# Shaping a nanobody against a MoaD/ThiS family protein

The target is an archaeal protein of the MoaD/ThiS family, or possibly one domain of it.

Target sequence: MEIRFSGRDHEETVEFEGNITVREALLKAKIQPSTVIVSLDENIIPHSAIIKSNLELKVTTVSSGG

The binder is a nanobody of 123 residues, with binding loops CDR1, CDR2 and CDR3.

Starting sequence: DVQLVESGGGLVQPGGSLRLSCAASGFTSSLRAMGWFRQAPGKEREFIGGILLRADVEYYAVSVKGRFTISRDNSKNTLYLQMNSLRPEDTAVYYCAATSERTDVLGDNYVYWGQGTLVTVSS

Folding the sequences together gives this model.
Amino acid sequence: MEIRFSGRDHEETVEFEGNITVREALLKAKIQPSTVIVSLDENIIPHSAIIKSNLELKVTTVSSGG
Amino acid sequence: DVQLVESGGGLVQPGGSLRLSCAASGFTSSLRAMGWFRQAPGKEREFIGGILLRADVEYYAVSVKGRFTISRDNSKNTLYLQMNSLRPEDTAVYYCAATSERTDVLGDNYVYWGQGTLVTVSS
Repeated sequence: MEIRFSGRDHEETVEFEGNITVREALLKAKIQPSTVIVSLDENIIPHSAIIKSNLELKVTTVSSGG
Repeated sequence: DVQLVESGGGLVQPGGSLRLSCAASGFTSSLRAMGWFRQAPGKEREFIGGILLRADVEYYAVSVKGRFTISRDNSKNTLYLQMNSLRPEDTAVYYCAATSERTDVLGDNYVYWGQGTLVTVSS
């Protein structure tokens, strides 16, 4: 199974079997979870959410302070 | 135009297990998310977990992670909550909820609610 992360600053695909959390998938894609918000169909998905299927997720880089 | 009916609540000893069911009926094809909430006496209602129906994405509150599991049967429009390793702190009325609208943090925009089912965990 695959998760594709896409956004302004990211274009990555990761493979997984069974279940994977959003945080784990981001780390596999070498994306620091603290730097991004992840969404599906305009729903913001918490990093602790569990993914069980092929998905394309939008990744939005968050700006803190600055 | 969506009705939710919970069942499966009851009295259980600490360390025990219960499985709750939530049957959805009516205009269910428009639903985007379903979830479970609970409310203990004198406390605010707490989101405990949910699922995005179209993508099979699940989320659990920290207080129940590893002990509770959400599952569903799409052919019957039924959501389940398997509760294991129950503690007295889990005593509450458990509510099933659903929405056809966008939700930001799996618990924000729930519109349809069941009547609740009481779970009592007591030695």

The site runs from target Leu40 to Leu55, a stretch made mostly of loops that mixes hydrophobic, polar and charged side chains. Numbering is sequential along each chain and follows no antibody scheme. Every structure and outcome here comes from computation, and none has been measured.

## CDR2 and the neighbouring loops

Is changing binder Val57 to Met and Tyr59 to Met in CDR2, with Asp104 to Ile in CDR3, likely to strengthen binding? The starting design has no reliable placement on the target, so the old residues have no assignable contacts.

Prediction: No, it probably weakens it. This candidate cannot be placed either, so contacts offer no explanation.

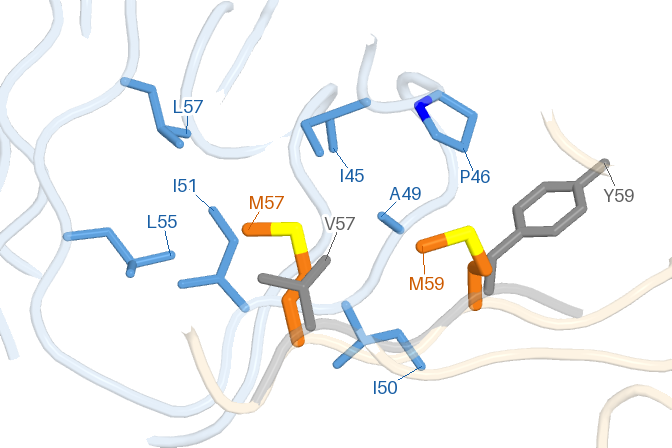
Binder Val57 to Met and Tyr59 to Met near target Ile45, Pro46 and Ala49, with old side chains gray, new ones orange and target residues blue. The close-ups each come from a single predicted structure, whose polar contacts are dashed; the text counts only contacts that most of the models share.

True or false: changing binder Asp56 to Glu in CDR2 would cost some binding.

Prediction: False; binding stays about the same. The side chain lengthens and keeps its charge, and the docking remains uncertain.

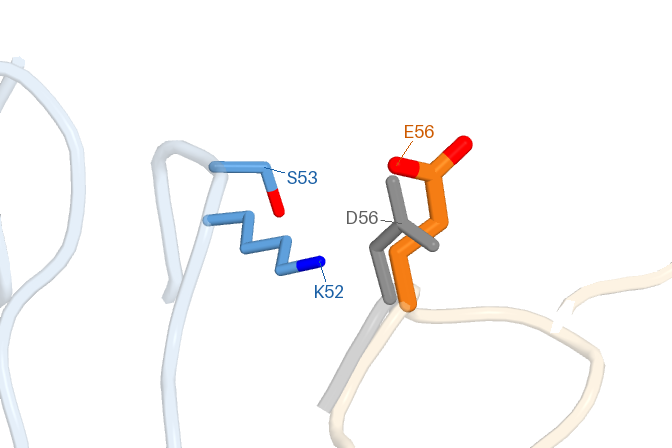
Binder Asp56 to Glu, with target Lys52 and Ser53.

How would you rate binder Glu58 to Val in CDR2 with Arg102 to Tyr in CDR3: helps, hurts, or neutral?

Prediction: Neutral. Removing these opposite charges yields no dependable binding arrangement.

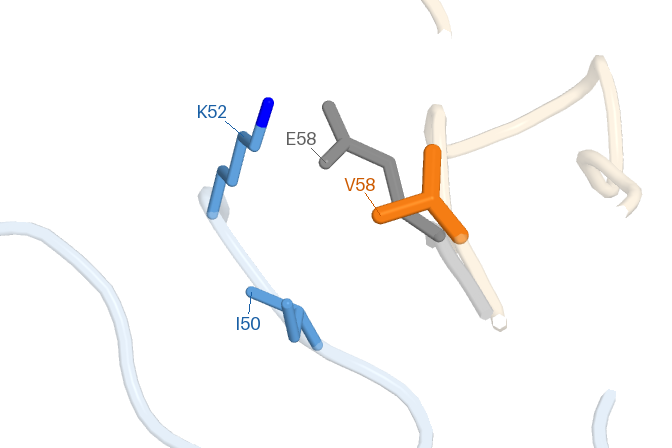
Binder Glu58 to Val, with target Ile50 and Lys52.

What is the binding outcome of binder Glu58 to Trp with Tyr59 to Leu?

Prediction: A reduction. CDR2 becomes more hydrophobic, but without a trustworthy complex the cause is unclear.

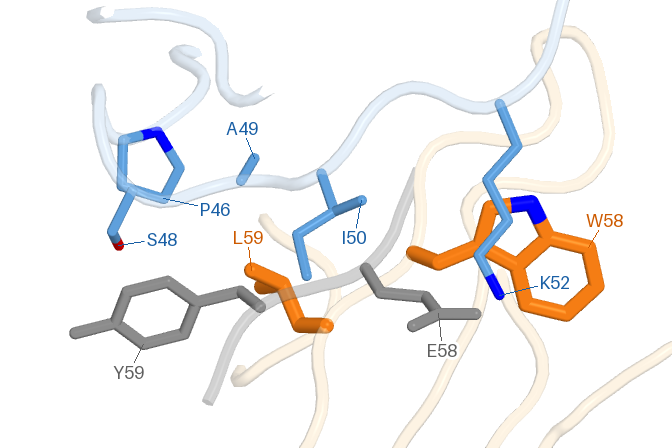
Binder Glu58 to Trp and Tyr59 to Leu, with target Pro46, Ala49, Ile50 and Lys52.

Might changing binder Arg32 to Tyr, in CDR1, make this a weaker binder?

Prediction: Not weaker, just equivalent. An aromatic ring in place of the positive charge leaves the placement unresolved.

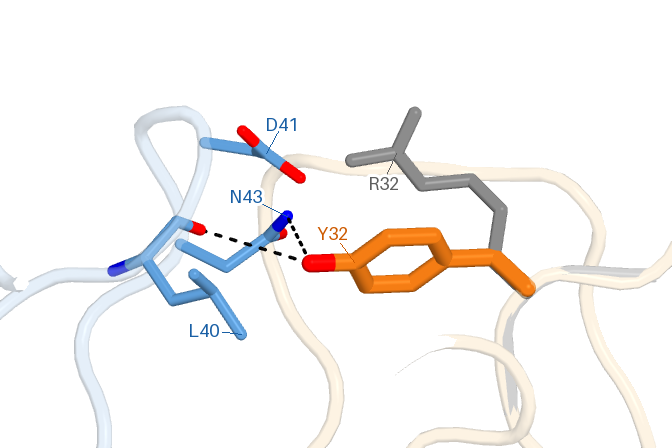
Binder Arg32 to Tyr, with target Leu40, Asp41 and Asn43.

Is binder Val57 to Phe, on its own, likely to strengthen binding?

Prediction: No, it probably weakens it. The position may have little room for a ring, though no reliable contacts confirm that.

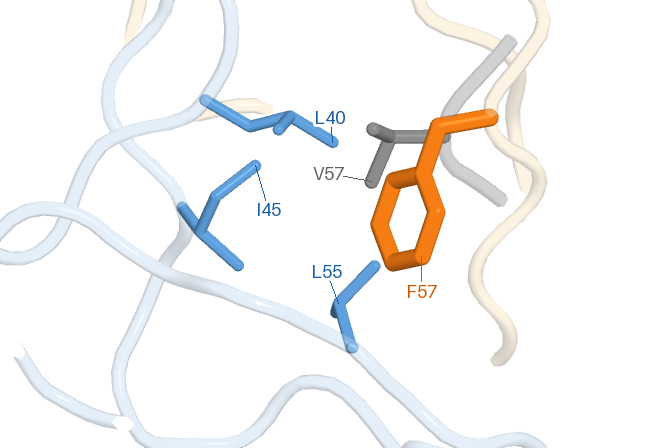
Binder Val57 to Phe near target Leu40, Ile45 and Leu55, with the old binder laid onto the new pose.

True or false: binder Leu52 to His with Val57 to Ile, both in CDR2, would cost some binding.

Prediction: False; this candidate roughly matches the start. Ile preserves Val's branched shape and His adds polarity, but the interface stays undefined.

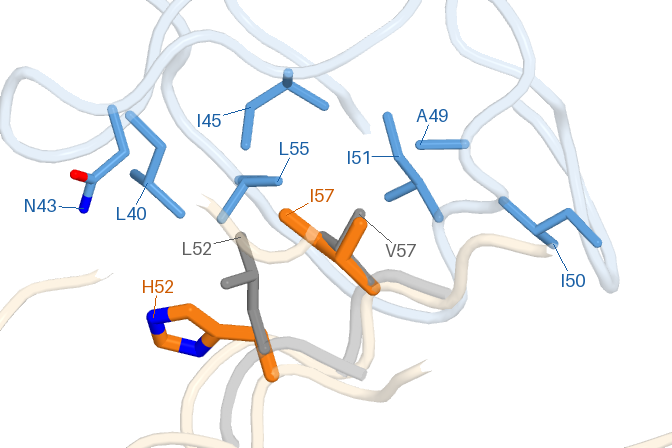
Binder Leu52 to His and Val57 to Ile, with target Leu40, Asn43, Ile45 and Ile51.

Does changing binder Asp56 to Trp, Val57 to Thr and Glu58 to Ile help, hurt, or do neither?

Prediction: It hurts. No credible docking emerges, and the loss cannot be assigned to any one change.

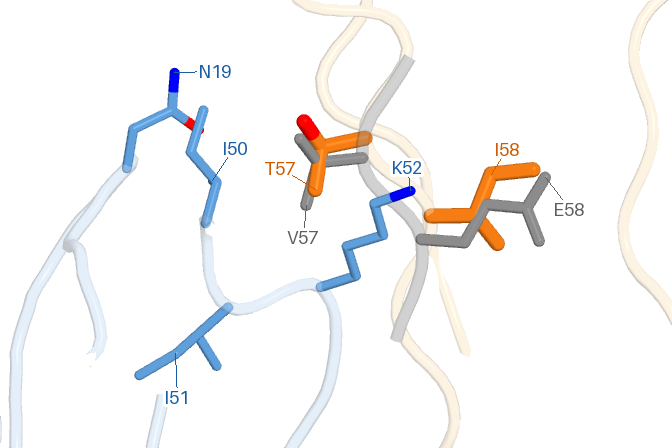
Binder Val57 to Thr and Glu58 to Ile near target Ile50, Ile51 and Lys52, with the old binder overlaid on the new pose.

## The loops in combination

What comes of changing binder Leu52 to Lys and Asp56 to Thr in CDR2, with Thr103 to Ile in CDR3?

Prediction: A reduction in binding, with no dependable contacts to explain it. The start remains the best design so far.

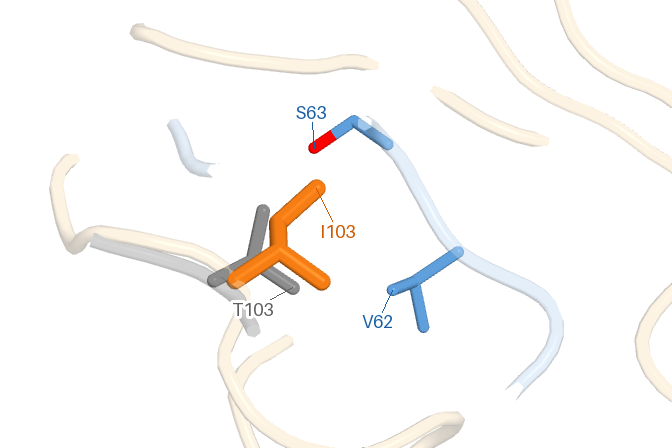
Binder Thr103 to Ile near target Val62 and Ser63, with the old binder overlaid on the new pose.

Would you expect a weaker binder from changing its Arg32 to Ser in CDR1, with Arg102 to Gly and Thr103 to Gly in CDR3?

Prediction: Not weaker; far stronger, in fact, and this becomes the best design so far. The nanobody now docks in a well-defined way. Its Gly103 forms backbone-to-backbone hydrogen bonds with target Glu42 and Ile44, its Gly102 grazes target Glu42 and Asn43, and its Ser32 brushes that same Asn43. Smaller side chains and a more flexible CDR3 plausibly let the backbones approach, though the credit belongs to the changes as a group.

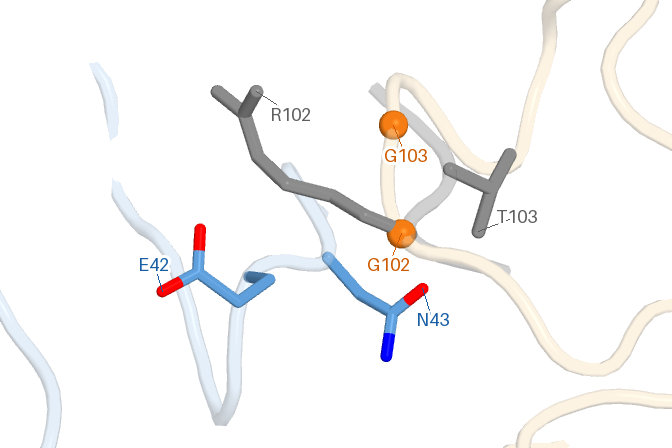
Binder Arg102 to Gly and Thr103 to Gly near target Glu42 and Asn43, with the old binder overlaid on the new pose.

Is binder Asp56 to Leu with Gly103 to Thr likely to strengthen binding? Asp56 rests against target Lys52 and bonds to its backbone, while Gly103 pairs with the backbone of target Glu42 and Ile44.

Prediction: Yes, likely, and both changes are carried forward. The backbone bonds persist, and binder Leu56 packs against target Ser53 as well as Lys52. Target Asn43 gains hydrogen bonds from binder Ser32 and the backbone of binder Thr103. Leu may suit the hydrocarbon stem of the lysine, while Thr may steady CDR3.

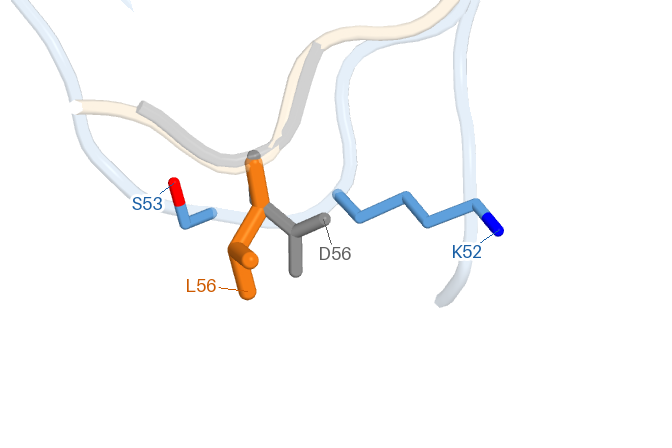
Binder Asp56 to Leu, with target Lys52 and Ser53.

True or false: binder Ala33 to Tyr, Leu52 to Asn and Val57 to Tyr would cost some binding. Ala33, in CDR1, just reaches target Asn43. Leu52 lies against target Leu40, Asn43 and Ile45, and Val57 skims target Ile45, Ala49, Ile50, Ile51 and Leu55.

Prediction: True, a great deal is lost, and the nanobody can no longer be placed reliably. Polar Asn probably suits the hydrophobic patch poorly, and the rings may crowd it, but these effects are not separated.

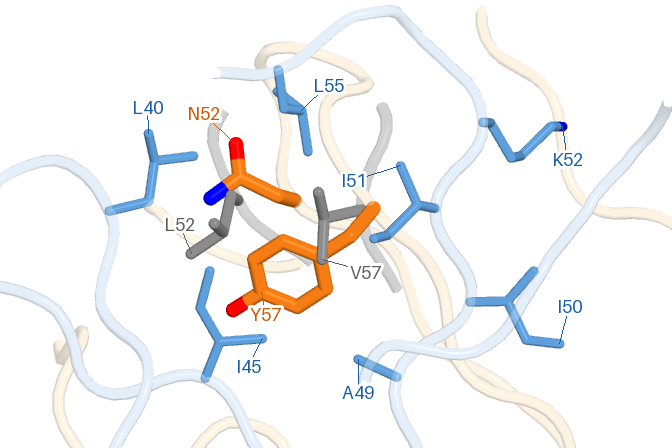
Binder Leu52 to Asn and Val57 to Tyr, with target Leu40, Ile45, Ile51 and Leu55.

## The far end of CDR3

How would you rate binder Val111 to Asp: helps, hurts, or neutral? Val111 makes no lasting contact with the target.

Prediction: It helps, giving a new best design so far. Asp111 has no consistent target partner either, so contacts do not explain the gain.

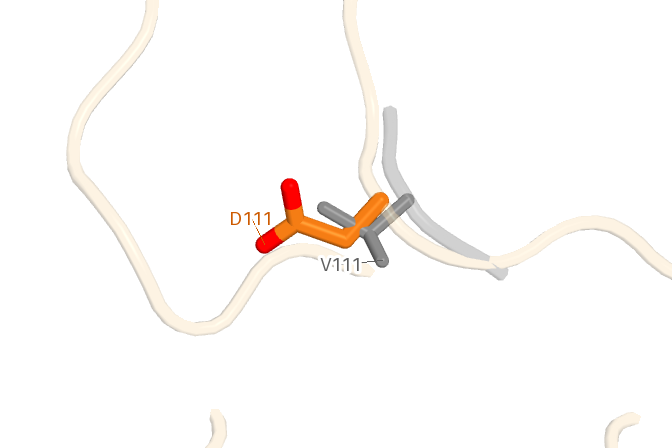
Binder Val111 to Asp, with no target residue close enough to draw.

## Around target Leu40, Asn43 and Lys52

What is the binding outcome of binder Ser32 to Arg, Leu56 to Asp and Thr103 to Leu? Ser32 hydrogen-bonds to target Asn43, Leu56 leans on target Lys52 and Ser53, and the Thr103 backbone bonds to target Glu42, Asn43 and Ile44.

Prediction: A reduction. Binder Arg32 bonds to the backbone of target Asp41 instead, binder Asp56 loses target Ser53, and binder positions 52 and 103 lose their interactions with target Asn43. The binder's Glu101 backbone now bonds to that Asn43, and its Asp104 packs against target Ile44, but these gains apparently fail to compensate.

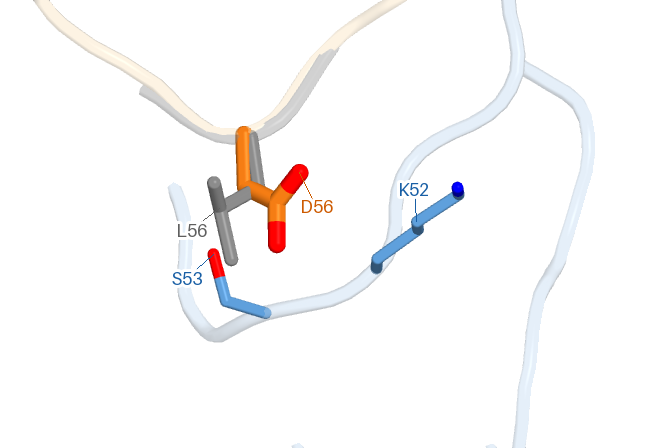
Binder Leu56 to Asp, with target Lys52 and Ser53.

Might binder Thr103 to Gly, alone, make a weaker binder? The threonine's hydrogen bonds to target Glu42, Asn43 and Ile44 all use its backbone.

Prediction: Yes, a weaker binder. Gly keeps the pairing with target Glu42 and Ile44 but drops the bond to Asn43. The small, branched Thr side chain may hold the backbone in a suitable shape, so a side chain can matter even when the backbone does the bonding.

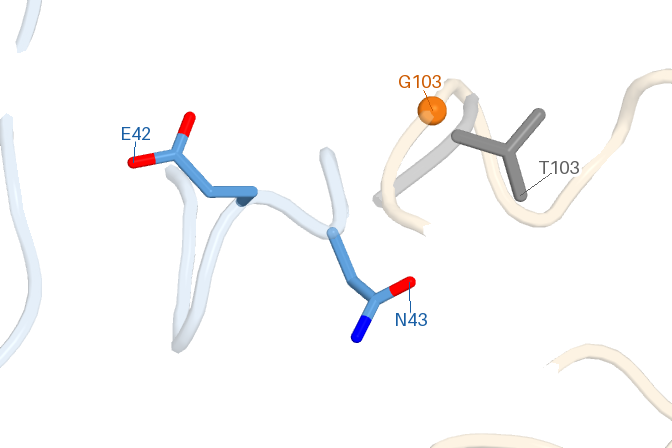
Binder Thr103 to Gly, with target Glu42 and Asn43.

Is binder Ala55 to Leu, in CDR2, likely to strengthen binding? The alanine makes only glancing contact with target Leu40 and Leu55.

Prediction: No, it probably weakens it greatly. The new side chain does pack against those leucines, but binder Thr103 loses its backbone bond to target Glu42. The added bulk may shift the nanobody enough to disturb CDR3.

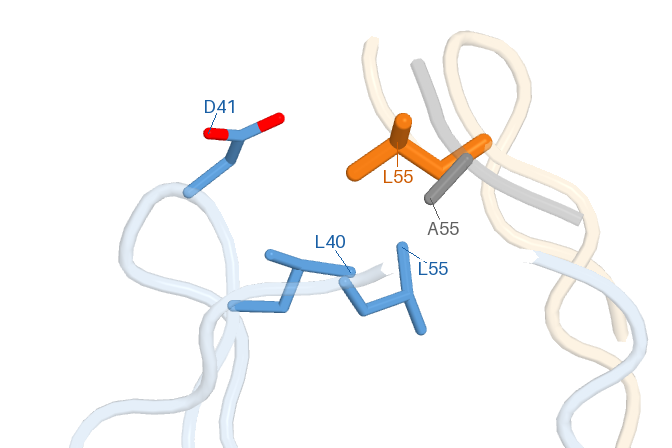
Binder Ala55 to Leu, with target Leu40, Asp41 and Leu55.

True or false: binder Ser32 to Tyr, Leu52 to Ile and Thr103 to Gly would cost some binding. Each old residue meets target Asn43; Leu52 also covers target Leu40 and Ile45, and Thr103 pairs with target Glu42 and Ile44.

Prediction: True, and the loss is large. Binder Tyr32 bonds to and packs against target Asn43, but binder Ile52 retains only target Leu40. Binder Gly103 bonds to target Asn43 while losing the backbone pairing. The binder's Ala55 backbone gains a bond to target Ser53, yet its Leu56 stops packing against target Lys52 and Ser53, and its Glu58 against target Ile50. Such scattered losses suggest that the whole interface shifts.

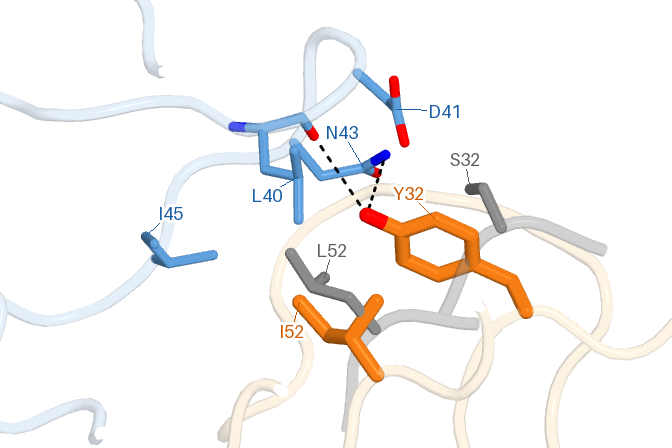
Binder Ser32 to Tyr and Leu52 to Ile, with target Leu40, Asp41, Asn43 and Ile45.

## The whole interface

The best design overall carries Arg32 to Ser, Asp56 to Leu, Arg102 to Gly and Val111 to Asp. It is predicted to bind far better than the start, with a confidently modelled interface.

Final sequence: DVQLVESGGGLVQPGGSLRLSCAASGFTSSLSAMGWFRQAPGKEREFIGGILLRALVEYYAVSVKGRFTISRDNSKNTLYLQMNSLRPEDTAVYYCAATSEGTDVLGDNYDYWGQGTLVTVSS

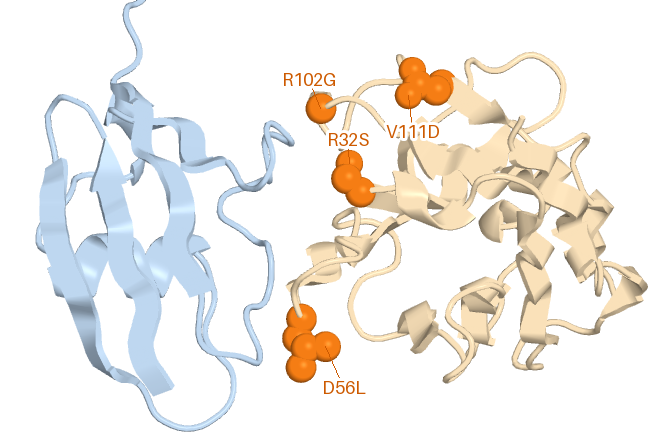
The final complex, with the target pale blue, the binder pale orange and side chains that differ from the start as orange spheres.

What does this target want from a binder? The predictions favor backbone pairing: binder Thr103 with target Glu42 and Ile44, binder Val105 with target Ile44, and binder Leu56 and Glu58 with target Lys52 and Ile50, respectively.

Hydrophobic and aromatic side chains fill in around these bonds. Binder Leu52 covers target Leu40 and Ile45, binder Val105 lies along target Asn43 to Ile45, and binder Tyr59 and Leu106 meet target Pro46. Salt bridges join binder Arg54 to target Asp41 and binder Glu58 to target Lys52.

Near target Asn43, the predictions favor a binder combining a small polar Ser32, Gly102 and Thr103. They also favor a small Ala55, a compact Val57 and, for unclear reasons, Asp111. They argue against extra bulk at binder position 55, aromatic rings at 57, and any added packing that comes at the expense of the backbone pairing.